A short helix and its neighbouring loops present leucine, isoleucine and methionine side chains, interspersed with glycine backbone and flanked by a lysine. A binder has to cover this greasy surface without stranding polar groups away from water. The site belongs to a PTS EIIB type-2 domain-containing protein from Chloroflexota, and the binder is a nanobody.

Target sequence: MKKLRIMTVCGFGLGSSMILKITLDGILKENNIQAETFCADSTTAVGESFDVVFTSRDMSQLFKNVNKPVVVIDNFLSKDEIRSKGLEVVQKAAAES

Starting nanobody: ELQLVESGGGLVQAGGSLTVSCAASGDVSGILVMGWSRQAPGKERELVAEILFDGRTRYADTVKGRFTISRDNAKNTLYLQMNSLKPEDTAMYYCAAIRMTVDDDLEMHWGQGTQVTVSG

Backbone model:
Amino acid sequence: MKKLRIMTVCGFGLGSSMILKITLDGILKENNIQAETFCADSTTAVGESFDVVFTSRDMSQLFKNVNKPVVVIDNFLSKDEIRSKGLEVVQKAAAES
Amino acid sequence: ELQLVESGGGLVQAGGSLTVSCAASGDVSGILVMGWSRQAPGKERELVAEILFDGRTRYADTVKGRFTISRDNAKNTLYLQMNSLKPEDTAMYYCAAIRMTVDDDLEMHWGQGTQVTVSG
Repeated sequence: MKKLRIMTVCGFGLGSSMILKITLDGILKENNIQAETFCADSTTAVGESFDVVFTSRDMSQLFKNVNKPVVVIDNFLSKDEIRSKGLEVVQKAAAES
Repeated sequence: ELQLVESGGGLVQAGGSLTVSCAASGDVSGILVMGWSRQAPGKERELVAEILFDGRTRYADTVKGRFTISRDNAKNTLYLQMNSLKPEDTAMYYCAAIRMTVDDDLEMHWGQGTQVTVSG
């Protein structure tokens, strides 16, 4: 059975894609959502297999032609922002898989 | 409380080399990434290099091939080896770390900075 795949991609900043992944893992656990999260490099991200991507505003242009949900996060240290922008998107994707 | 203290800054001639250090002390648990940022007068602070807890490194394009970040886990000390220094590398260099607390909160910590001045 293939789990929902959620990709994190950030262009720069101290460990920002890993921070997104770790924070998202916590939110998924709080909500009992089964998903695989992973970090991707901006140069390889478009070639990855994913269902949802969380990214920074400057990297969101990579996904303008992708027919999958793109969640744009401005403050990667804000768990509240990540939850408020991303939770319903992830819940909808999980329900459809 | 996690404390970060930089040292090793100074005056160096263009083309020279310098190593700056960052000693981590206090609550060193849960560190996910450490790195170096720099700020020149009148400019925004910029990321220079980072090292993740799994050992992966990243560098700003302006320093690639000249700077090397490393970490000594036994000493909880982060290093930045700077080679082929240029006047534009002149800045206050700050050590930074992001740690996850036992409550799964993320905290960013900064050192006080060490000045690097490249003349010539």

All structures and binding effects here are computed predictions, not experimental observations. Numbering runs sequentially along each chain rather than by an antibody scheme, and residues are the nanobody's unless labelled as the target's.

## Step 1: Phe53→Tyr + Leu106→Phe

Phe53 in CDR2 rests on target Met18, and Leu106 in CDR3 on target Ile19 and Leu77. The pair is predicted to be helpful and is carried forward. Both keep their partners, Phe106 also reaches target Lys79, and the Asp104 backbone hydrogen-bonds to that lysine, while Glu50 leaves target Leu14. The larger side chain at 106 may explain the gain, though neither mutation is tested alone.

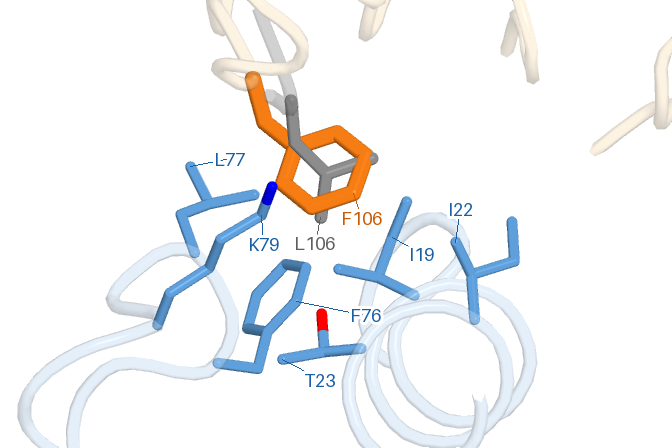
Leu106→Phe, with the old side chain gray, the new one orange, and target residues including Ile19, Leu77 and Lys79 blue. These views use one predicted model apiece and draw its polar contacts as dashes; the text counts only contacts that most of the models share.

## Step 2: Ala97→Ser + Ile98→Val + Phe106→His

In CDR3, Ala97 grazes target Leu14, Ile98 nestles among target Leu14, Ile19, Phe76 and Leu77, and Phe106 spans target Ile19, Leu77 and Lys79. This set is predicted to be very damaging. No reliable binding arrangement emerges, perhaps because the loop loses hydrophobic surface.

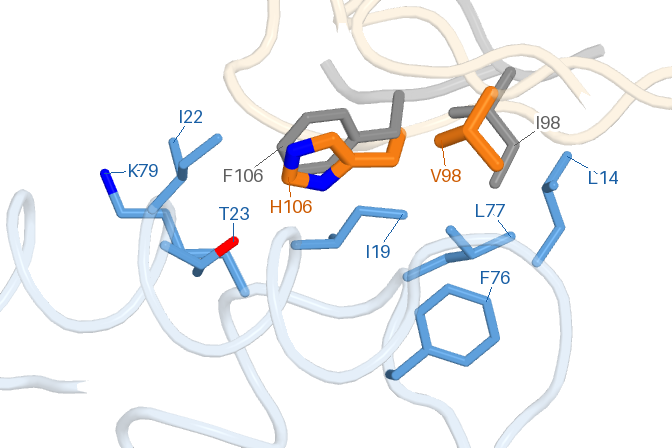
Phe106→His + Ile98→Val beside target Leu14, Ile19 and Leu77.

## Step 3: Ile98→Val + Phe106→Leu

Ile98 and Phe106 share target Ile19 and Leu77. Shrinking both is predicted to be harmful. Val98 loses target Phe76 and Leu77, and target Lys79 loses both its contact with position 106 and its hydrogen bond. Val33 and Tyr53 also release target Met18, although Glu50 regains target Leu14. Thinner coverage is the likely cost.

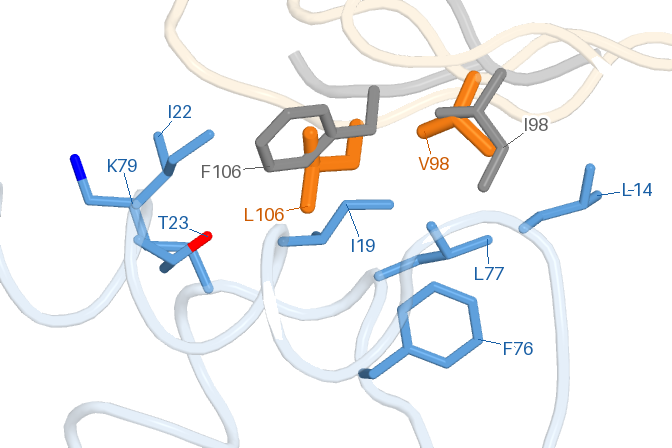
Phe106→Leu + Ile98→Val with target Ile19, Phe76, Leu77 and Lys79.

## Step 4: Val33→Leu + Arg58→Tyr + Tyr59→Trp

Val33 in CDR1 lies against target Leu14, Gly15 and Met18. In CDR2, Arg58 meets target Cys10, while Tyr59 has no lasting partner. The prediction is that these mutations are damaging. The nanobody cannot be placed with confidence, so crowding at position 33 is only a guess.

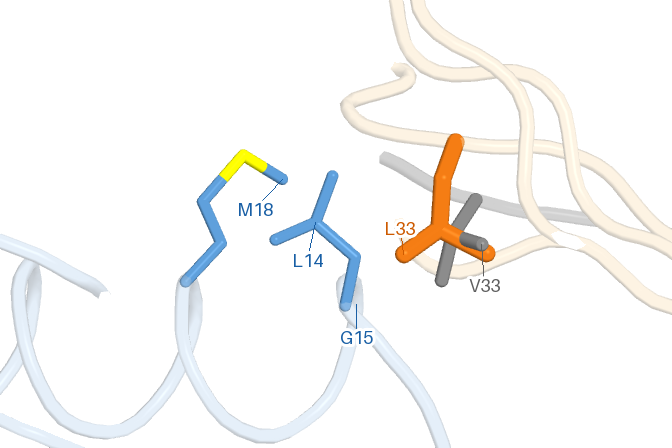
Val33→Leu near target Leu14, Gly15 and Met18.

## Step 5: Arg58→Phe + Ile98→Leu

Arg58 touches target Cys10, and Ile98 sits in the hydrophobic cluster around target Leu14. Together the replacements are predicted to be harmful. No dependable complex is available to show whether the new ring or the altered branching is responsible.

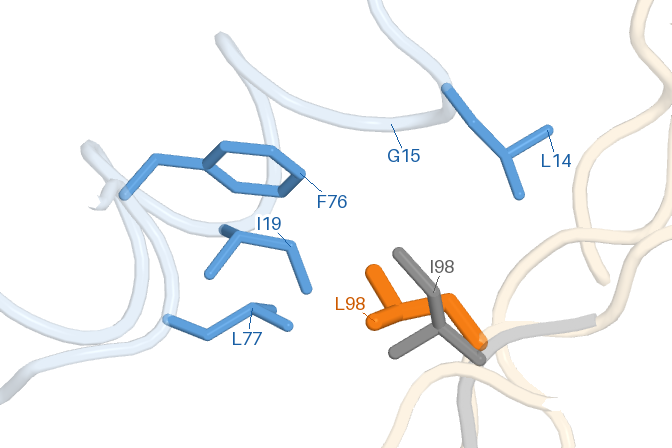
Ile98→Leu laid onto the earlier design's pose, among target Leu14, Ile19, Phe76 and Leu77.

## Step 6: Arg58→Glu + Met108→Glu

Arg58 leans on target Cys10, and Met108 in CDR3 on target Leu14 and Leu77. The two glutamates are predicted to be advantageous and join the best design so far. Glu58 has no persistent contact, and Glu108 retains only target Leu77. The contacts do not explain the gain, though the more negative charge might contribute.

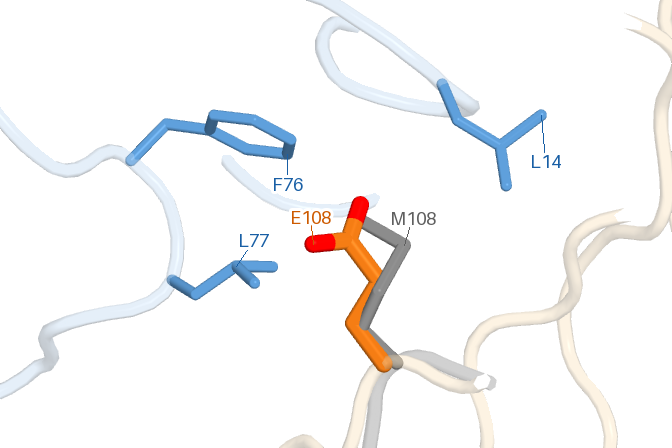
Met108→Glu beside target Leu14, Phe76 and Leu77.

## Step 7: Tyr53→Gly + Asp104→Thr + Glu108→Tyr

Tyr53 covers target Met18, the Asp104 backbone bonds to target Lys79, and Glu108 touches target Leu77. A strongly harmful effect is predicted, with no trustworthy binding geometry. Stripping the ring from position 53 could matter, as could removing two acidic groups.

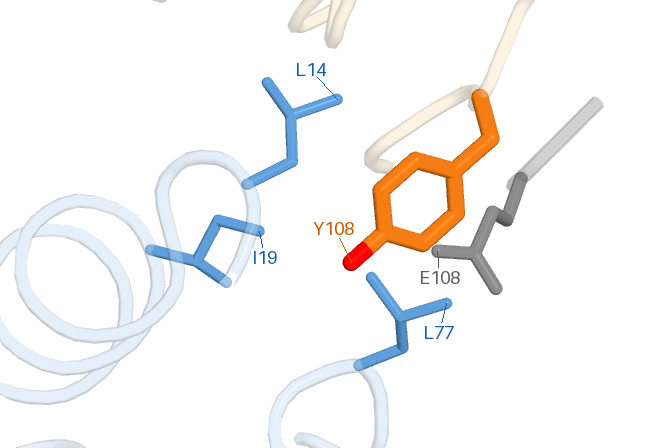
Glu108→Tyr with target Leu14, Ile19 and Leu77.

## Step 8: Ala96→Gly + Ile98→Val

Ala96 in CDR3 brushes target Leu14, which Ile98 contacts along with target Ile19, Phe76 and Leu77. The pair is predicted to be tolerated, making little difference, and is not kept. Val98 again loses target Phe76 and Leu77, but framework Trp110 now meets target Leu14, possibly compensating. This hints that the loss in step 3 owes more to Phe106→Leu.

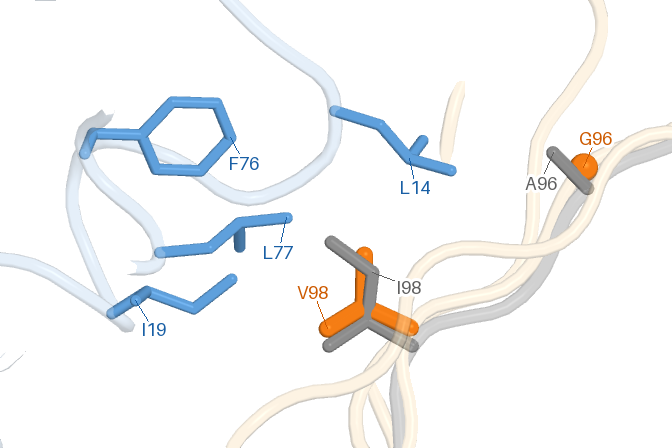
Ile98→Val + Ala96→Gly near target Leu14, Ile19, Phe76 and Leu77.

## Step 9: Met34→Arg + Leu52→Asp + Glu108→Met

Met34 in CDR1 skims target Leu14, Leu52 in CDR2 rests on target Met18, and Glu108 on target Leu77. The combination is predicted to be damaging. Those contacts persist, and Met108 recovers target Leu14. Placing charges beside hydrophobic residues may be costly, as may undoing part of step 6.

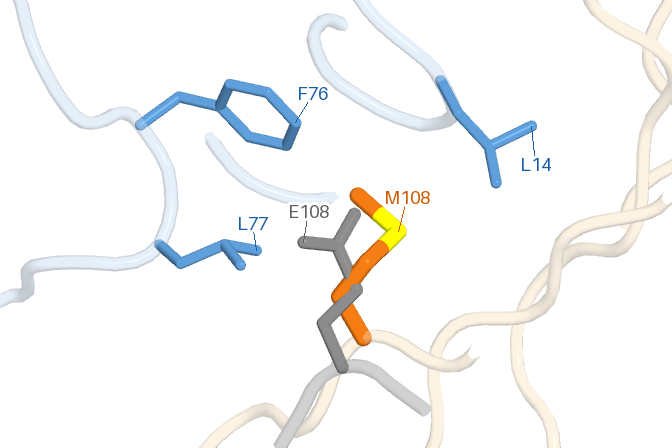
Glu108→Met beside target Leu14, Phe76 and Leu77.

## Step 10: Ile98→Tyr + Asp104→Ser

Ile98 fits between target Leu14, Ile19, Phe76 and Leu77, while Asp104 holds target Lys79 through its backbone. Changing both is predicted to be severely damaging. The binding mode becomes uncertain. Tyrosine may be too bulky for this cluster, but a role for the serine cannot be excluded.

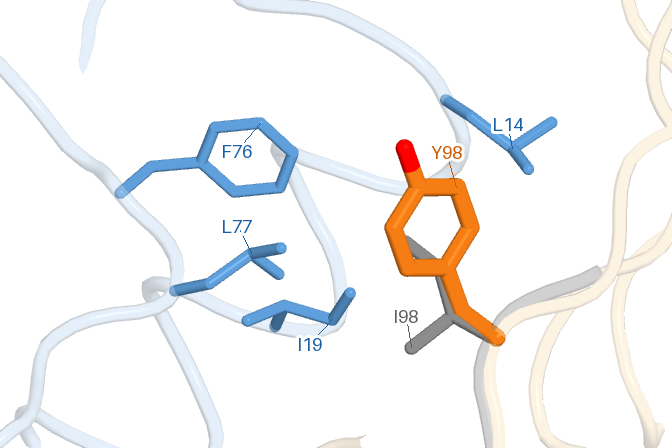
Ile98→Tyr laid onto the earlier design's pose, with target Leu14, Ile19, Phe76 and Leu77.

## Step 11: Gly35→Leu + Leu52→Met + Phe106→Tyr

Gly35 in CDR1 scarcely reaches target Leu14, Leu52 meets target Met18, and Phe106 covers target Ile19, Leu77 and Lys79. These mutations are predicted to be harmful. The nanobody sits differently, with Leu35 on target Ile19, Met52 just brushing target Leu14, and Tyr106 on target Met18, Lys21 and Ile22. Added bulk may obstruct the previous fit.

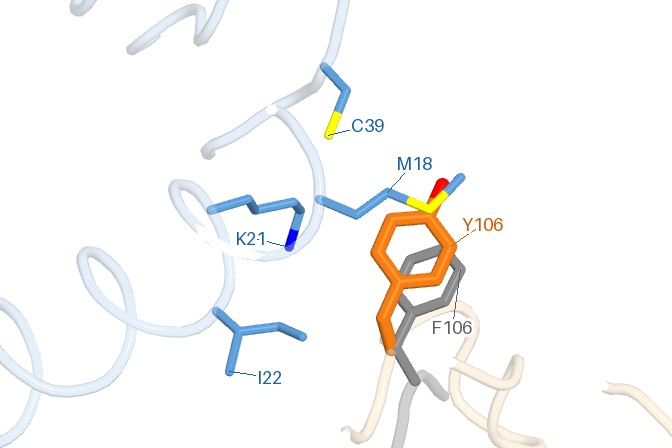
Phe106→Tyr with the old binder laid onto the new pose, near target Met18, Lys21 and Ile22.

## Step 12: Tyr53→Met + Ala96→Leu + Ala97→Trp

Tyr53 lies on target Met18, and both alanines lightly touch target Leu14. The set is predicted to be highly harmful. Met53 keeps its partner and Leu96 presses on target Leu14, but Trp97 finds no stable contact. The nanobody shifts, bringing Leu32 onto target Ile22 and Leu47 onto target Phe12 and Gly13. Ile98 loses target Phe76, and both links to target Lys79 break, suggesting that the larger residues displace CDR3.

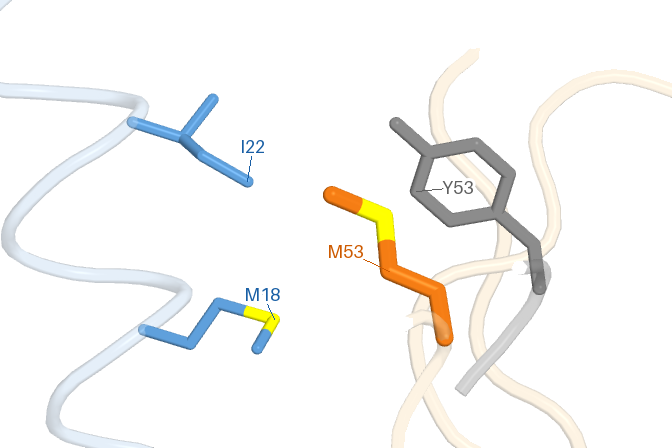
Tyr53→Met beside target Met18 and Ile22.

## Step 13: Ala97→Met + Phe106→Met

Ala97 is in marginal contact with target Leu14, and Phe106 bridges target Ile19, Leu77 and Lys79. Two methionines here are predicted to be very damaging. Met97 stays marginal and Val33 gains target Ile19. Met106 keeps the hydrophobic partners but misses target Lys79, and the Asp104 hydrogen bond disappears. As in step 3, the ring seems to support that bond.

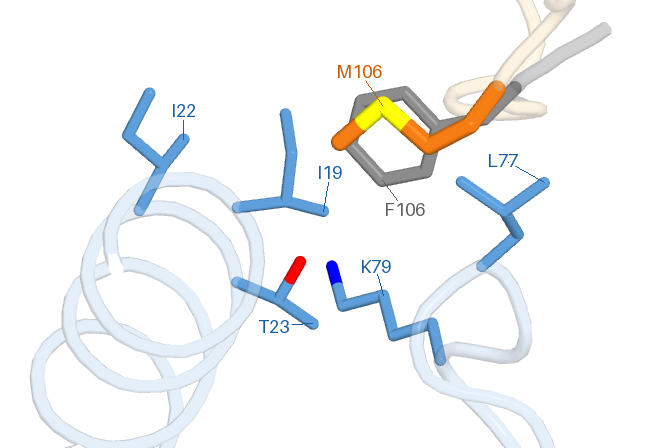
Phe106→Met with target Ile19, Leu77 and Lys79.

## Step 14: Leu52→Phe + Ala96→Gly + Ile98→Val

Leu52 touches target Met18, Ala96 grazes target Leu14, and Ile98 contacts target Leu14, Ile19, Phe76 and Leu77. The trio is predicted to be helpful and becomes the best design so far. Phe52 covers target Gly15 as well as Met18, while Val98 keeps only target Leu14 and Ile19. Phe106 gains target Ile22, and Trp110 gains target Leu14. Since the other two mutations are neutral together in step 8, Phe52 appears to make the difference, plausibly by lying over the backbone that glycine leaves exposed.

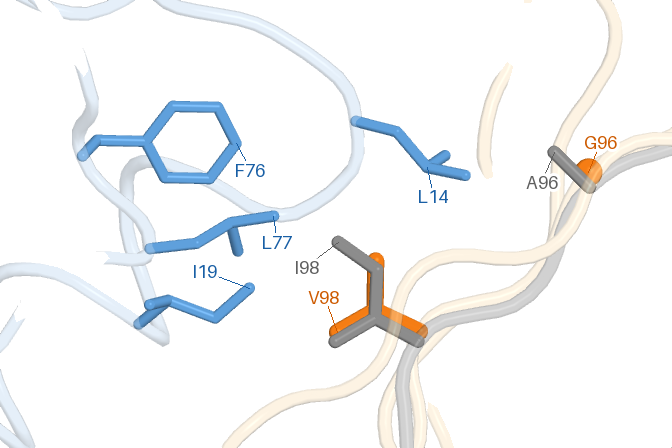
Ile98→Val + Ala96→Gly among target Leu14, Ile19, Phe76 and Leu77.

## Step 15: Met34→Val + Glu50→Leu

Met34 hardly meets target Leu14, whereas Glu50 in CDR2 hydrogen-bonds to the backbone of target Gly15. Replacing them is predicted to be severely harmful, and no convincing complex results. Leucine cannot make that side-chain bond, a likely cause, although Val34 may contribute.

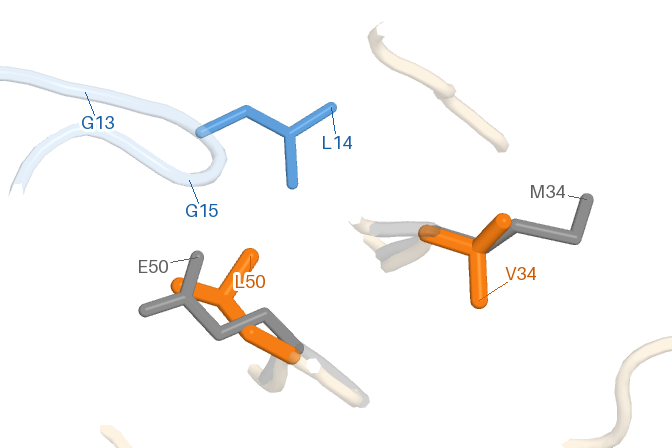
Glu50→Leu + Met34→Val laid onto the earlier design's pose, beside target Gly13, Leu14 and Gly15.

## Step 16: Glu50→Gln + Phe106→Thr

Glu50 bonds to target Gly15, and Phe106 now rests on target Ile19, Ile22 and Lys79. The predicted effect is heavily damaging, leaving the nanobody's placement unresolved. Glutamine is a weaker hydrogen-bond acceptor and threonine covers less surface, so either could be responsible.

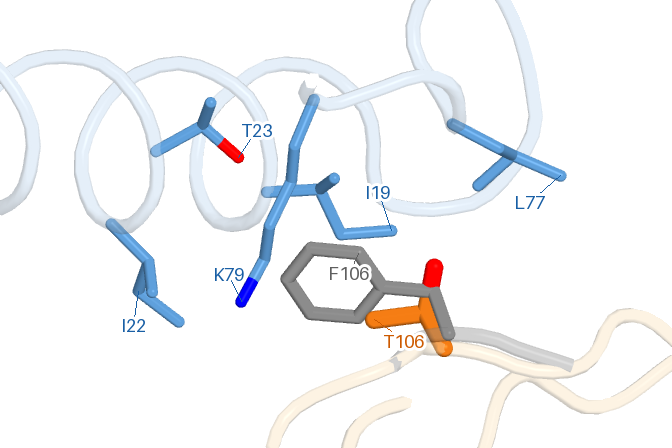
Phe106→Thr laid onto the earlier design's pose, near target Ile19, Ile22 and Lys79.

## What the predictions favor

The best design overall comes from step 14 and carries Leu52→Phe + Phe53→Tyr + Arg58→Glu + Ala96→Gly + Ile98→Val + Leu106→Phe + Met108→Glu. It is predicted to be far better than the start, with moderate confidence in its interface.

Final nanobody: ELQLVESGGGLVQAGGSLTVSCAASGDVSGILVMGWSRQAPGKERELVAEIFYDGRTEYADTVKGRFTISRDNAKNTLYLQMNSLKPEDTAMYYCGAVRMTVDDDFEEHWGQGTQVTVSG

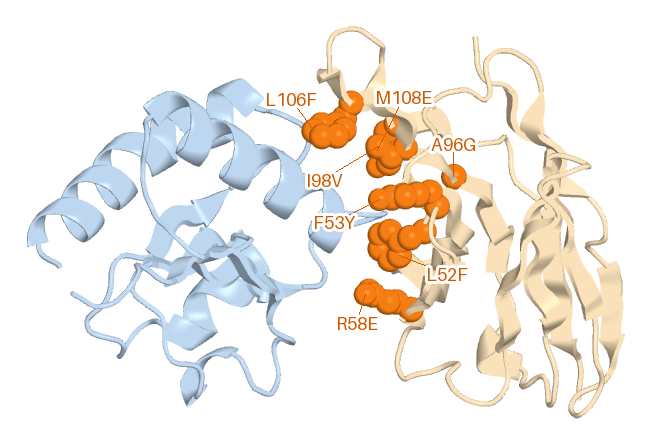
The final complex, with the target pale blue, the binder pale orange, and side chains that differ from the start as orange spheres.

The predictions favor aliphatic side chains at 33, 47 and 98 around target Leu14, supported by Trp110. They favor aromatic rings at 52 and 53 over target Met18, and phenylalanine at 106 across target Ile19, Ile22 and Lys79. Hydrogen bonds from Glu50 to the target Gly15 backbone, and between the Asp104 backbone and target Lys79, complete the interface. Glutamates at 58 and 108 are favored as a pair, for unclear reasons.

Because the mutations come in groups, the warnings are inferences. The predictions argue against bulky residues at 35 and 96 to 98, charges at 34 and 52, removing the ring at 53, and replacing Glu50 or Phe106.